# Walking Through a Minibinder Design for a Zinc-Binding Protein

The surface this binder covers is built mostly from target strands, with loops at its edges. The strands contribute Lys9 to Ser11, Glu13, Trp137 to Tyr140, Lys145 to Ser147, Tyr151 and Glu154; the loops add Glu92, Glu134, Asp136, Glu142 and Glu152. It is therefore a strongly acidic surface, interrupted by a few lysines and by the aromatic faces of Trp137, Tyr140 and Tyr151.

The target is a CXXC motif containing zinc binding protein, and the chain shown may be one domain of it. In such proteins, paired cysteines typically hold the zinc ion.

Target sequence: MVKFALQFKASLENLTQLRPHGEDFRWFLKLKCGNCGEVSDKWQYITLMDSVPLKGGRGSASMVQRCKLCSRENSIDILAASLHPYNAEDSETFKTIVEFECRGLEPIDFQPQAGFAAEGAETGTPFHEINLQEKDWTDYDEKAKESVGIYEVEHRFTKC

The binder is an 87-residue minibinder that meets the target through two helices, called helix 1 and helix 2 below.

Starting design: QQQHHQSSSSHSYMSEEEIQRKLREYREKQQQLQQEIQEAFEEMEEYRKNGDGGSAAIRAAERAYFKYLLKQLSKNRRQTRKLKRQQ

Modelled complex:
């Protein structure tokens, strides 16, 4: 059983509290089997709403999957307590925004999509349904009378 | 071994004078975009106040133009920050 941190980096303009929103937020991942190295060519997603019991009364995971090559039964779990917002003071640095607890799986890629939320840095103006597929996003803060933005989105995984 | 192109200033090695000229151009473009964004926002708000019964296609086009302007501003600001980091 291994923990992986997903570290997120972006340049923020006039924005703070950038975070995945809701238990239905979809974490799109590519996963590698730790036994044989098989990687699915397709994006898979998991959410906090997903819960699959593990064998032997060892709790639950967000997803259980059998490797198509070596038949090993693997799992990945989103650690809800590890969720952290990406704030204005984090801008242009890597910060852990979530951790995954894995059994036989290694997350090797992440595709941010829709469902992020954030706030105007000085105003608290809420922004919802932020889509980061293009690795950037812009909007307008009506209270500040200024644009807000997220740019140069990057990620990496680190083993914990 | 790296070899620099000698016929263009489009490469990453810019003189201080070229940096300052581009920063002025970006500043002027930023001001133009901010004005256009404010005008586009005011137009959308006026339309909203006068009723939601207007054409969905017109509202979608106005929203798309507003988002286009925001994209142009964000690109301009990103390029400005990258250029300032070279100083």
């Amino acid at each position: 059983m291994v923990k992986f941190a997903l570290q997120f980096k972006a340049s923020l303009e006039n924005l703070t509290q950038l975070r995945p929103h809701g238990e239905d937020f979809r974490w799109f991942l590519k996963l590698k089997c730790g036994n044989c190295g098989e990687v699915s060519d397709k994006w898979q997603y998991i959410t906090l709403m997903d819960s699959v019991p593990l064998k032997g009364g060892r709790g639950s995971a967000s997803m259980v999957q059998r490797c198509k090559l070596c038949s090993r039964e693997n799992s990945i779990d989103i650690l809800a307590a590890s969720l952290h917002p990406y704030n204005a003071e984090d801008s242009e640095t890597f910060k852990t925004i979530v951790e995954f607890e894995c059994r036989g799986l290694e997350p090797i890629d992440f595709q941010p999509q829709a469902g992020f939320a954030a706030e105007g840095a000085e105003t608290g103006t809420p922004f919802h349904e932020i889509n980061l597929q293009e690795k950037d996003w812009t909007d307008y803060d009506e209270k500040a009378k200024e644009s807000v933005g997220i740019y140069e989105v990057e990620h990496r995984f680190t083993k914990c | 071994q790296q070899q620099h192109h000698q016929s263009s200033s489009s490469h990453s090695y810019m003189s201080e004078e070229e940096i300052q000229r581009k920063l002025r151009e970006y500043r002027e473009k930023q001001q133009q975009l901010q004005q256009e964004i404010q005008e586009a926002f005011e137009e959308m708000e006026e339309y909203r106040k006068n009723g939601d019964g207007g054409s969905a296609a017109i509202r979608a086009a106005e929203r798309a133009y507003f988002k286009y302007l925001l994209k142009q501003l964000s690109k301009n600001r990103r390029q400005t920050r990258k250029l300032k980091r070279q100083q």

Every structure and every outcome here is computed from predicted models, not measured. Whether any of these designs really binds is unknown. Each trial is compared with the incumbent, the best design so far, which at first is the starting design. The model does not place that design on the target with confidence, so its contacts cannot be read.

## Trial 1: Arg77Lys

Position 77 lies on helix 2 of the binder. The replacement swaps one positively charged side chain for another, and what Arg77 touches is not yet known.

The replacement is predicted to be harmless, with no real change in affinity, and the incumbent stays. Lys77 has no reliable contacts either. Conserving the charge may be why little changes.

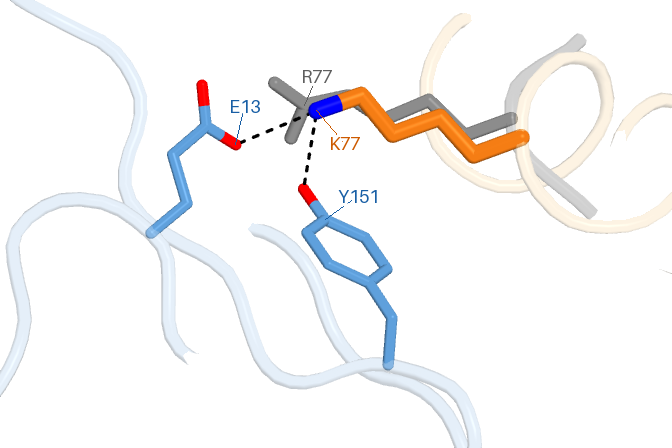
Arg77Lys, with the old binder laid onto the new pose: the old side chain is gray, the new one orange, and target residues Glu13 and Tyr151 are blue. In every panel, a dashed line is a polar contact in that particular model; the text goes by what most predictions agree on, which may be fewer bonds.

## Trial 2: Phe41Lys

On helix 1, an aromatic ring gives way to a long, charged chain. The contacts of Phe41 are still unreadable.

Predicted affinity decreases, so the incumbent is kept. Lys41 gains no trustworthy contacts. A likely reason is the loss of a greasy side chain in favor of a charged one.

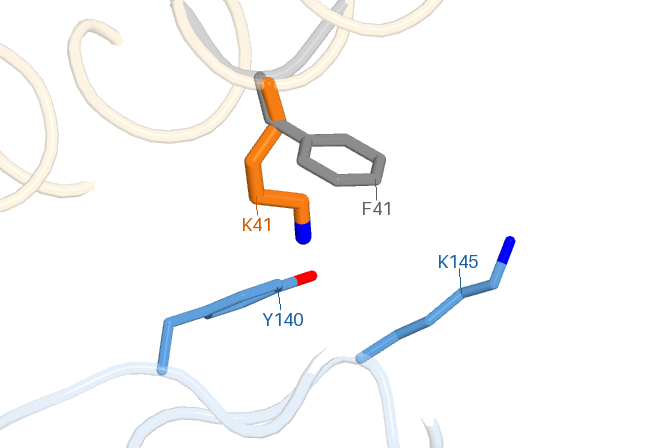
Phe41Lys, with the old binder laid onto the new pose, near target residues Tyr140 and Lys145.

## Trial 3: Phe66Ile

Phe66 sits on helix 2. Isoleucine keeps the position hydrophobic but removes the ring, and again there are no dependable starting contacts to compare.

The replacement is expected to reduce affinity, and the incumbent remains. The binder's placement is still uncertain, so the contacts cannot explain the result, though the lost aromatic ring may matter.

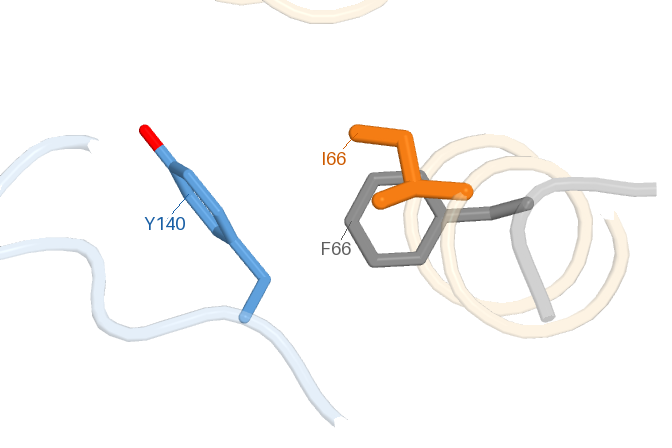
Phe66Ile, shown with target residue Tyr140.

## Trial 4: Arg77Met

This trial returns to position 77 and removes the charge altogether, leaving a flexible, hydrophobic side chain.

Computed binding stays about level, and the incumbent holds its place. With no confident placement before or after, the contacts offer no explanation. At this stage, neither lysine nor methionine separates itself from arginine.

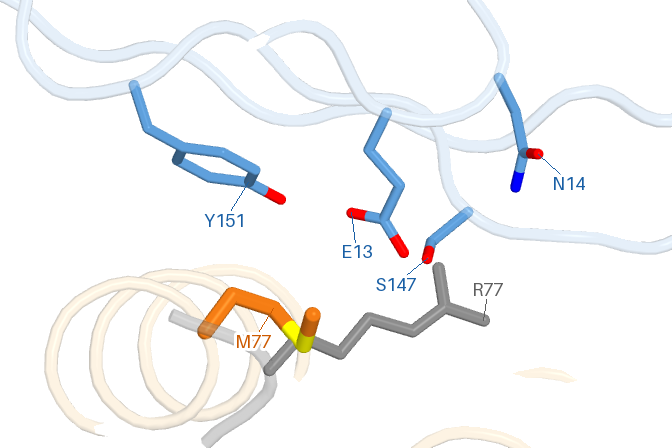
Arg77Met, shown with target residues Glu13, Asn14, Ser147 and Tyr151.

## Trial 5: Leu70Gln/Leu73Phe/Arg81Gln/Lys82Asn

Four replacements are made together on helix 2. One leucine becomes polar, another becomes aromatic, and two positive charges become neutral amides. None of the old side chains has a readable contact.

Together they are predicted to be harmful, and the incumbent stays. The new side chains have no reliable contacts, and the trial cannot show which replacement is responsible.

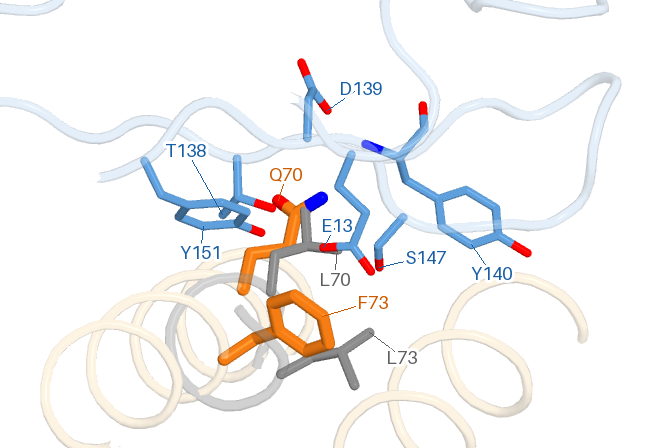
Leu70Gln and Leu73Phe, shown with target residues Glu13, Thr138, Asp139, Tyr140, Ser147 and Tyr151.

## Trial 6: Gln34Met

Gln34 is a polar residue on helix 1. Its contacts, like the others so far, are unknown.

Computed binding goes up, and the Met34 design becomes the incumbent. The interface can now be read: Met34 lies against target residues Tyr140, Glu146 and Ser147. Methionine is less polar than glutamine, which probably suits contact with the ring of Tyr140.

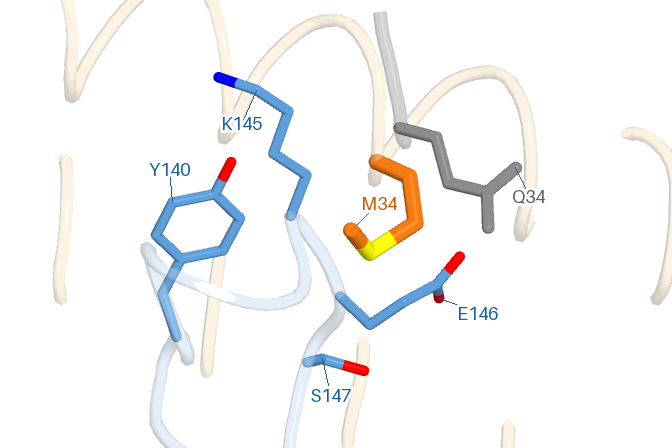
Gln34Met, shown with target residues Tyr140, Lys145, Glu146 and Ser147.

## Trial 7: Leu70Phe

In the incumbent, Leu70 on helix 2 rests against the target's Thr138 and Asp139. The replacement is a bulkier, aromatic side chain.

Predicted affinity falls sharply, and the incumbent is unchanged. The model also loses its confident placement of the binder, so Phe70 has no contacts to report. The larger ring may simply be too big for this spot.

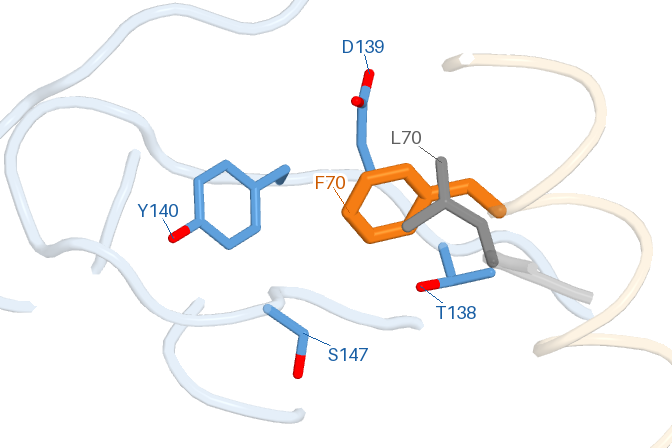
Leu70Phe, shown with target residues Thr138, Asp139, Tyr140 and Ser147.

## Trial 8: Arg81Tyr

Arg81, on helix 2, forms salt bridges with target residues Glu92 and Glu152 and also packs against Tyr151 and Glu152. Tyrosine gives up the charge for an aromatic ring.

The replacement is expected to enhance affinity by a large margin, and it is carried forward. Tyr81 now packs against Ser11 and Tyr151. Elsewhere, the binder's Gln30 gains a hydrogen bond to Ser147 and Arg85 a salt bridge with Glu154, while Phe41 loses its packing on Tyr140 and Ser74 its hydrogen bond to Asp136. An aromatic side chain beside Tyr151 may be worth more here than the lost salt bridges.

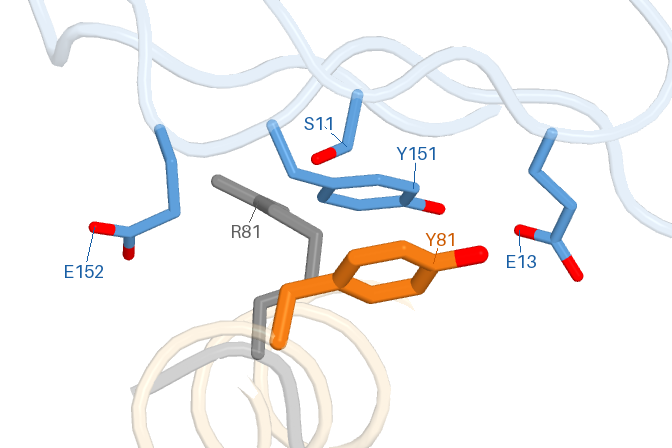
Arg81Tyr, with the old binder laid onto the new pose, near target residues Ser11, Glu13, Tyr151 and Glu152.

## Trial 9: Ser8Arg

Ser8 lies in a loop of the binder and makes no lasting contact with the target. The replacement adds length and positive charge.

It is predicted to be harmless, with no meaningful gain, so the incumbent stays. Arg8 finds no stable partner either, although Tyr81 now also packs on the target's Glu13. A side chain that stays clear of the target has little to contribute directly.

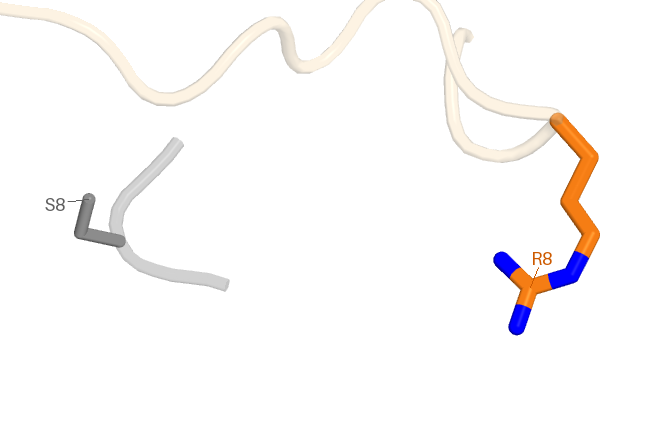
Ser8Arg, with the old binder laid onto the new pose; no target residue is close enough to be drawn.

## Trial 10: Gln30Ser

On helix 1, Gln30 hydrogen-bonds to the target's Glu13 and Ser147. Serine is polar too, but shorter.

Predicted affinity increases, and Ser30 enters the incumbent. Surprisingly, Ser30 itself makes no steady contact. The changes lie elsewhere: Gln38 gains a hydrogen bond to the backbone of Lys145, Phe41 and Phe66 now both pack on Tyr140, and Arg78 loses its packing on Asp136. The added aromatic contacts with Tyr140 may outweigh the lost hydrogen bonds.

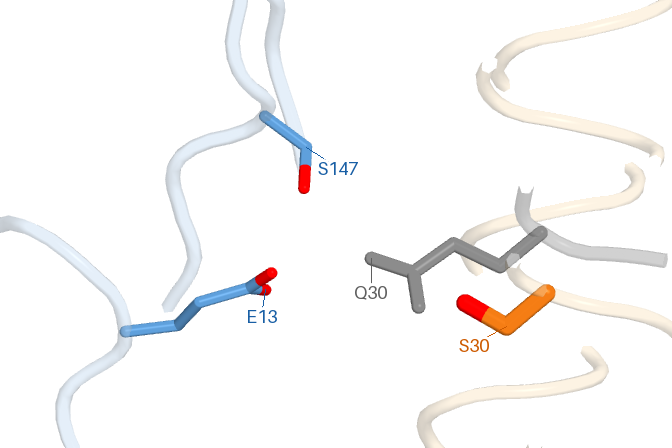
Gln30Ser, shown with target residues Glu13 and Ser147.

## Trial 11: Ser74Thr

Ser74, on helix 2, hydrogen-bonds to the target's Thr138. Threonine keeps the hydroxyl and adds a methyl group.

Computed binding is essentially unchanged, and the incumbent stands. Thr74 keeps the hydrogen bond to Thr138, and Arg78 again packs on Asp136. The shared hydroxyl likely explains why the two behave so similarly.

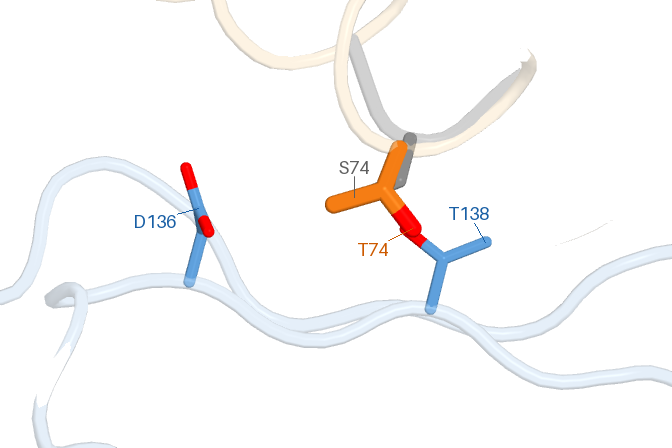
Ser74Thr, shown with target residues Asp136 and Thr138.

## Trial 12: Ile37Leu/Phe41Trp/Leu73Val/Ser74Thr

Two replacements fall on each helix. Ile37 packs on the target's Tyr140, Phe41 on Tyr140 and Glu142, and Leu73 on Thr138, while Ser74 hydrogen-bonds to Thr138.

As a set they are predicted to be harmless, and the incumbent is retained. All four new side chains keep the contacts of the old ones. Tyr81 gains packing and a hydrogen bond with Glu13, but Met34 no longer packs on Tyr140. Each replacement is close in character to the original, which fits the flat result.

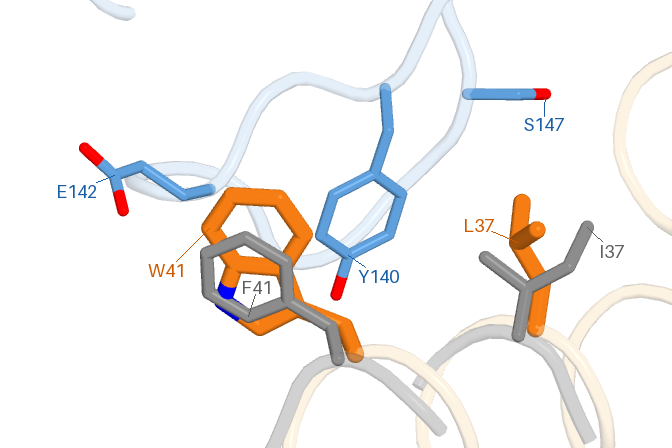
Phe41Trp and Ile37Leu, shown with target residues Tyr140, Glu142 and Ser147.

## Trial 13: Leu73Ala

This trial trims Leu73, which packs on the target's Thr138, down to a single methyl group.

The replacement is predicted to be strongly harmful, and the incumbent remains. Ala73 has no steady contact, and the whole binder shifts. Met34 loses Tyr140 and Ser147, and Gln38 loses its hydrogen bond to the Lys145 backbone; Leu70 gains packing on Tyr140, while Ser74 and Arg78 gain packing on Tyr151. Alanine is probably too small to fill leucine's place.

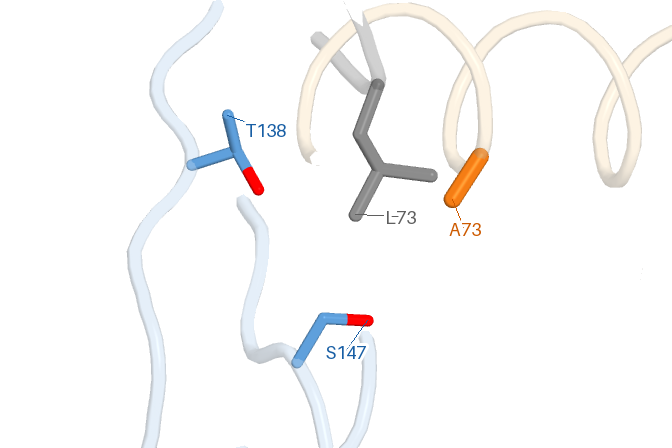
Leu73Ala, shown with target residues Thr138 and Ser147.

## Trial 14: Arg78Leu

Arg78, on helix 2, forms a salt bridge with the target's Asp136. Leucine is hydrophobic and uncharged.

Predicted affinity drops by a large margin, so the incumbent stays. Leu78 packs on Glu152 instead. The binder's Lys71 picks up a salt bridge with Asp136 and Arg85 one with Glu152, but Arg85 loses its hydrogen bond to Ser11. An uncharged side chain cannot replace the salt bridge, a plausible cause of the loss on this acidic surface.

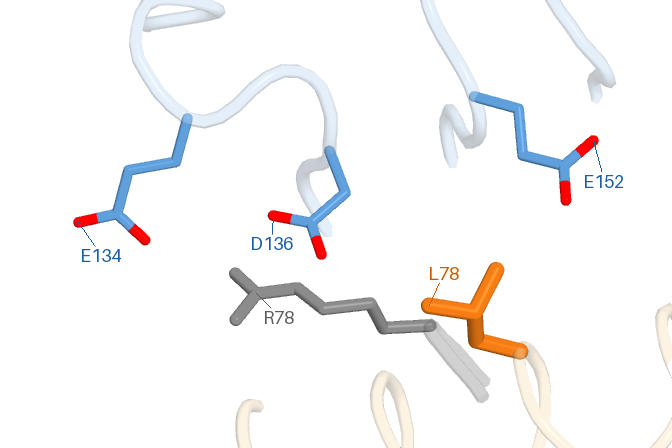
Arg78Leu, shown with target residues Glu134, Asp136 and Glu152.

## Trial 15: Tyr81Phe

Tyr81 packs on the target's Ser11 and Tyr151. Phenylalanine keeps the ring and drops the hydroxyl.

Computed binding barely moves, and the incumbent is kept. Phe81 packs on Ser11 and Tyr151 as before, and on Glu13 as well. The ring, more than the hydroxyl, seems to do the work.

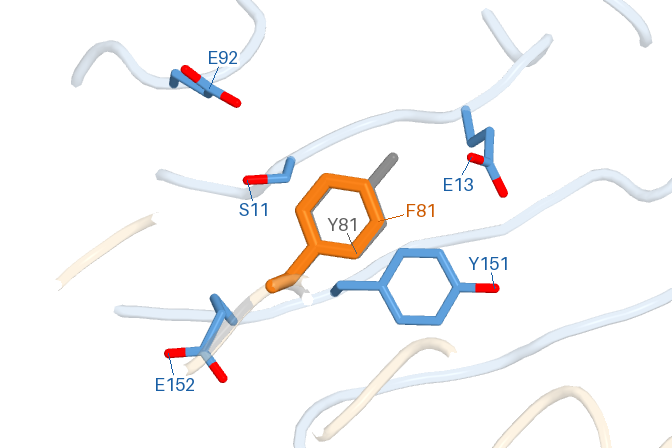
Tyr81Phe, shown with target residues Ser11, Glu13, Glu92, Tyr151 and Glu152.

## Trial 16: Lys82Ala

Lys82, near the end of helix 2, only grazes the target's Glu152. Alanine removes both its length and its charge.

The replacement is predicted to be harmless, and the incumbent does not change. Ala82 makes the same slight contact. Tyr81 gains contacts with Glu13 and Glu152, while Arg85 loses its hydrogen bond to Ser11 and its salt bridge with Glu154. Lys82 probably had little to lose.

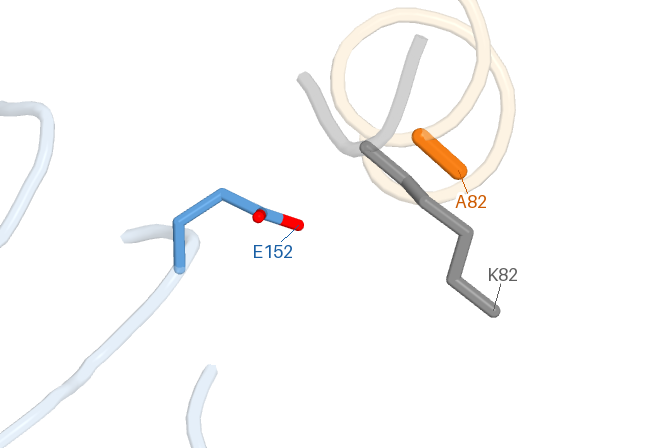
Lys82Ala, shown with target residue Glu152.

## Trial 17: Gln38Asn/Lys67Arg/Ser74Arg/Arg77Lys

Gln38, on helix 1, packs on the target's Tyr140 and hydrogen-bonds to the backbone of Lys145. The other three are on helix 2: Lys67 has no steady contact, Ser74 hydrogen-bonds to Thr138, and Arg77 pairs with Glu13 and packs on Tyr151.

The combination is expected to enhance affinity, and all four replacements join the incumbent. Arg74 forms salt bridges with Glu134 and Asp136, hydrogen-bonds to the Asp136 backbone and packs on Thr138. Asn38 packs on and hydrogen-bonds to Tyr140, Lys77 keeps Arg77's partners, and Arg67 still touches nothing steadily. Glu42 also gains a salt bridge with Lys145. Arg74's new charge pairing is a plausible contributor, but this trial cannot divide the credit.

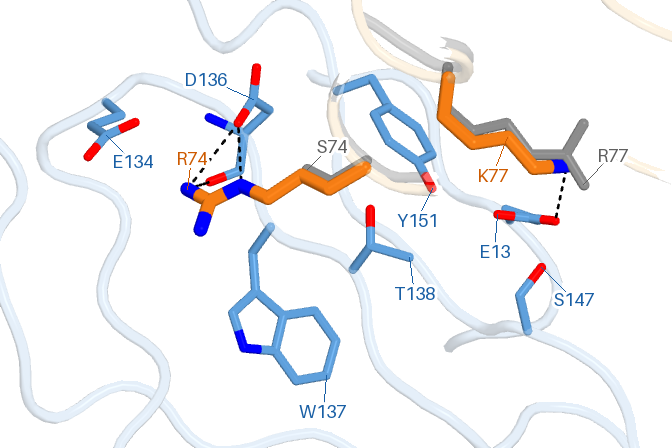
Arg77Lys and Ser74Arg, shown with target residues Glu13, Glu134, Asp136, Trp137, Thr138, Ser147 and Tyr151.

## Trial 18: Glu42Asp

Glu42, on helix 1, forms a salt bridge with the target's Lys145. Aspartate has the same charge on a shorter side chain.

Predicted affinity stays about the same, so the incumbent is not replaced. Asp42 keeps the salt bridge, though Asn38 loses its packing on Tyr140 and Leu70 its packing on Asp139. The preserved charge likely explains the small effect.

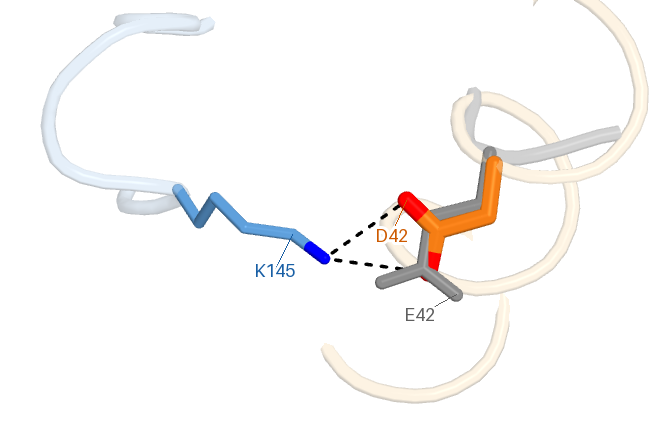
Glu42Asp, shown with target residue Lys145.

## The final design

The best design overall is the incumbent from trial 17. It differs from the start by Gln30Ser, Gln34Met, Gln38Asn, Lys67Arg, Ser74Arg, Arg77Lys and Arg81Tyr. It is predicted to bind far better than the starting design, and its modelled interface is a confident one.

Final design: QQQHHQSSSSHSYMSEEEIQRKLREYREKSQQLMQEINEAFEEMEEYRKNGDGGSAAIRAAERAYFRYLLKQLRKNKRQTYKLKRQQ

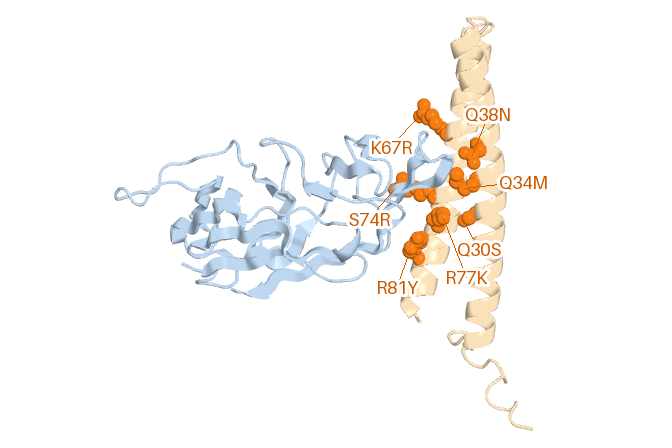
The whole final complex, with the target in pale blue, the binder in pale orange, and the side chains that differ from the start as orange spheres.

## What this target wants from a binder

The predictions favor a hydrophobic center around the target's Tyr140 and Thr138. On helix 1, Met34, Ile37 and Phe41 supply it; on helix 2, Phe66, Leu70 and Leu73 do. Position 34 favors methionine over glutamine. Position 41 appears to need an aromatic side chain, since lysine is predicted to hurt while tryptophan is tolerated within a group. Position 66 favors phenylalanine over isoleucine. Position 70 favors leucine over phenylalanine, and position 73 needs more bulk than alanine.

Around that center, charge should answer charge. Arg78 pairs with Glu134 and Asp136, and losing it to leucine is predicted to be costly. Arg74 reaches the same acids, though its benefit was seen only alongside other replacements. Glu42 or Asp42 can pair with Lys145. Lys77 pairs with Glu13, but the early trials do not show that a charge is essential there.

Charge is not always the better choice, however. At position 81, beside Tyr151, an aromatic ring is favored over arginine, with or without its hydroxyl. Hydrogen bonds are not sacred either, as Gln30Ser shows.

The things to avoid are a charged side chain at 41, a bulky ring at 70, a cut to alanine at 73 and the loss of positive charge at 78. Positions 8 and 82 matter little in these predictions, so effort is better spent elsewhere.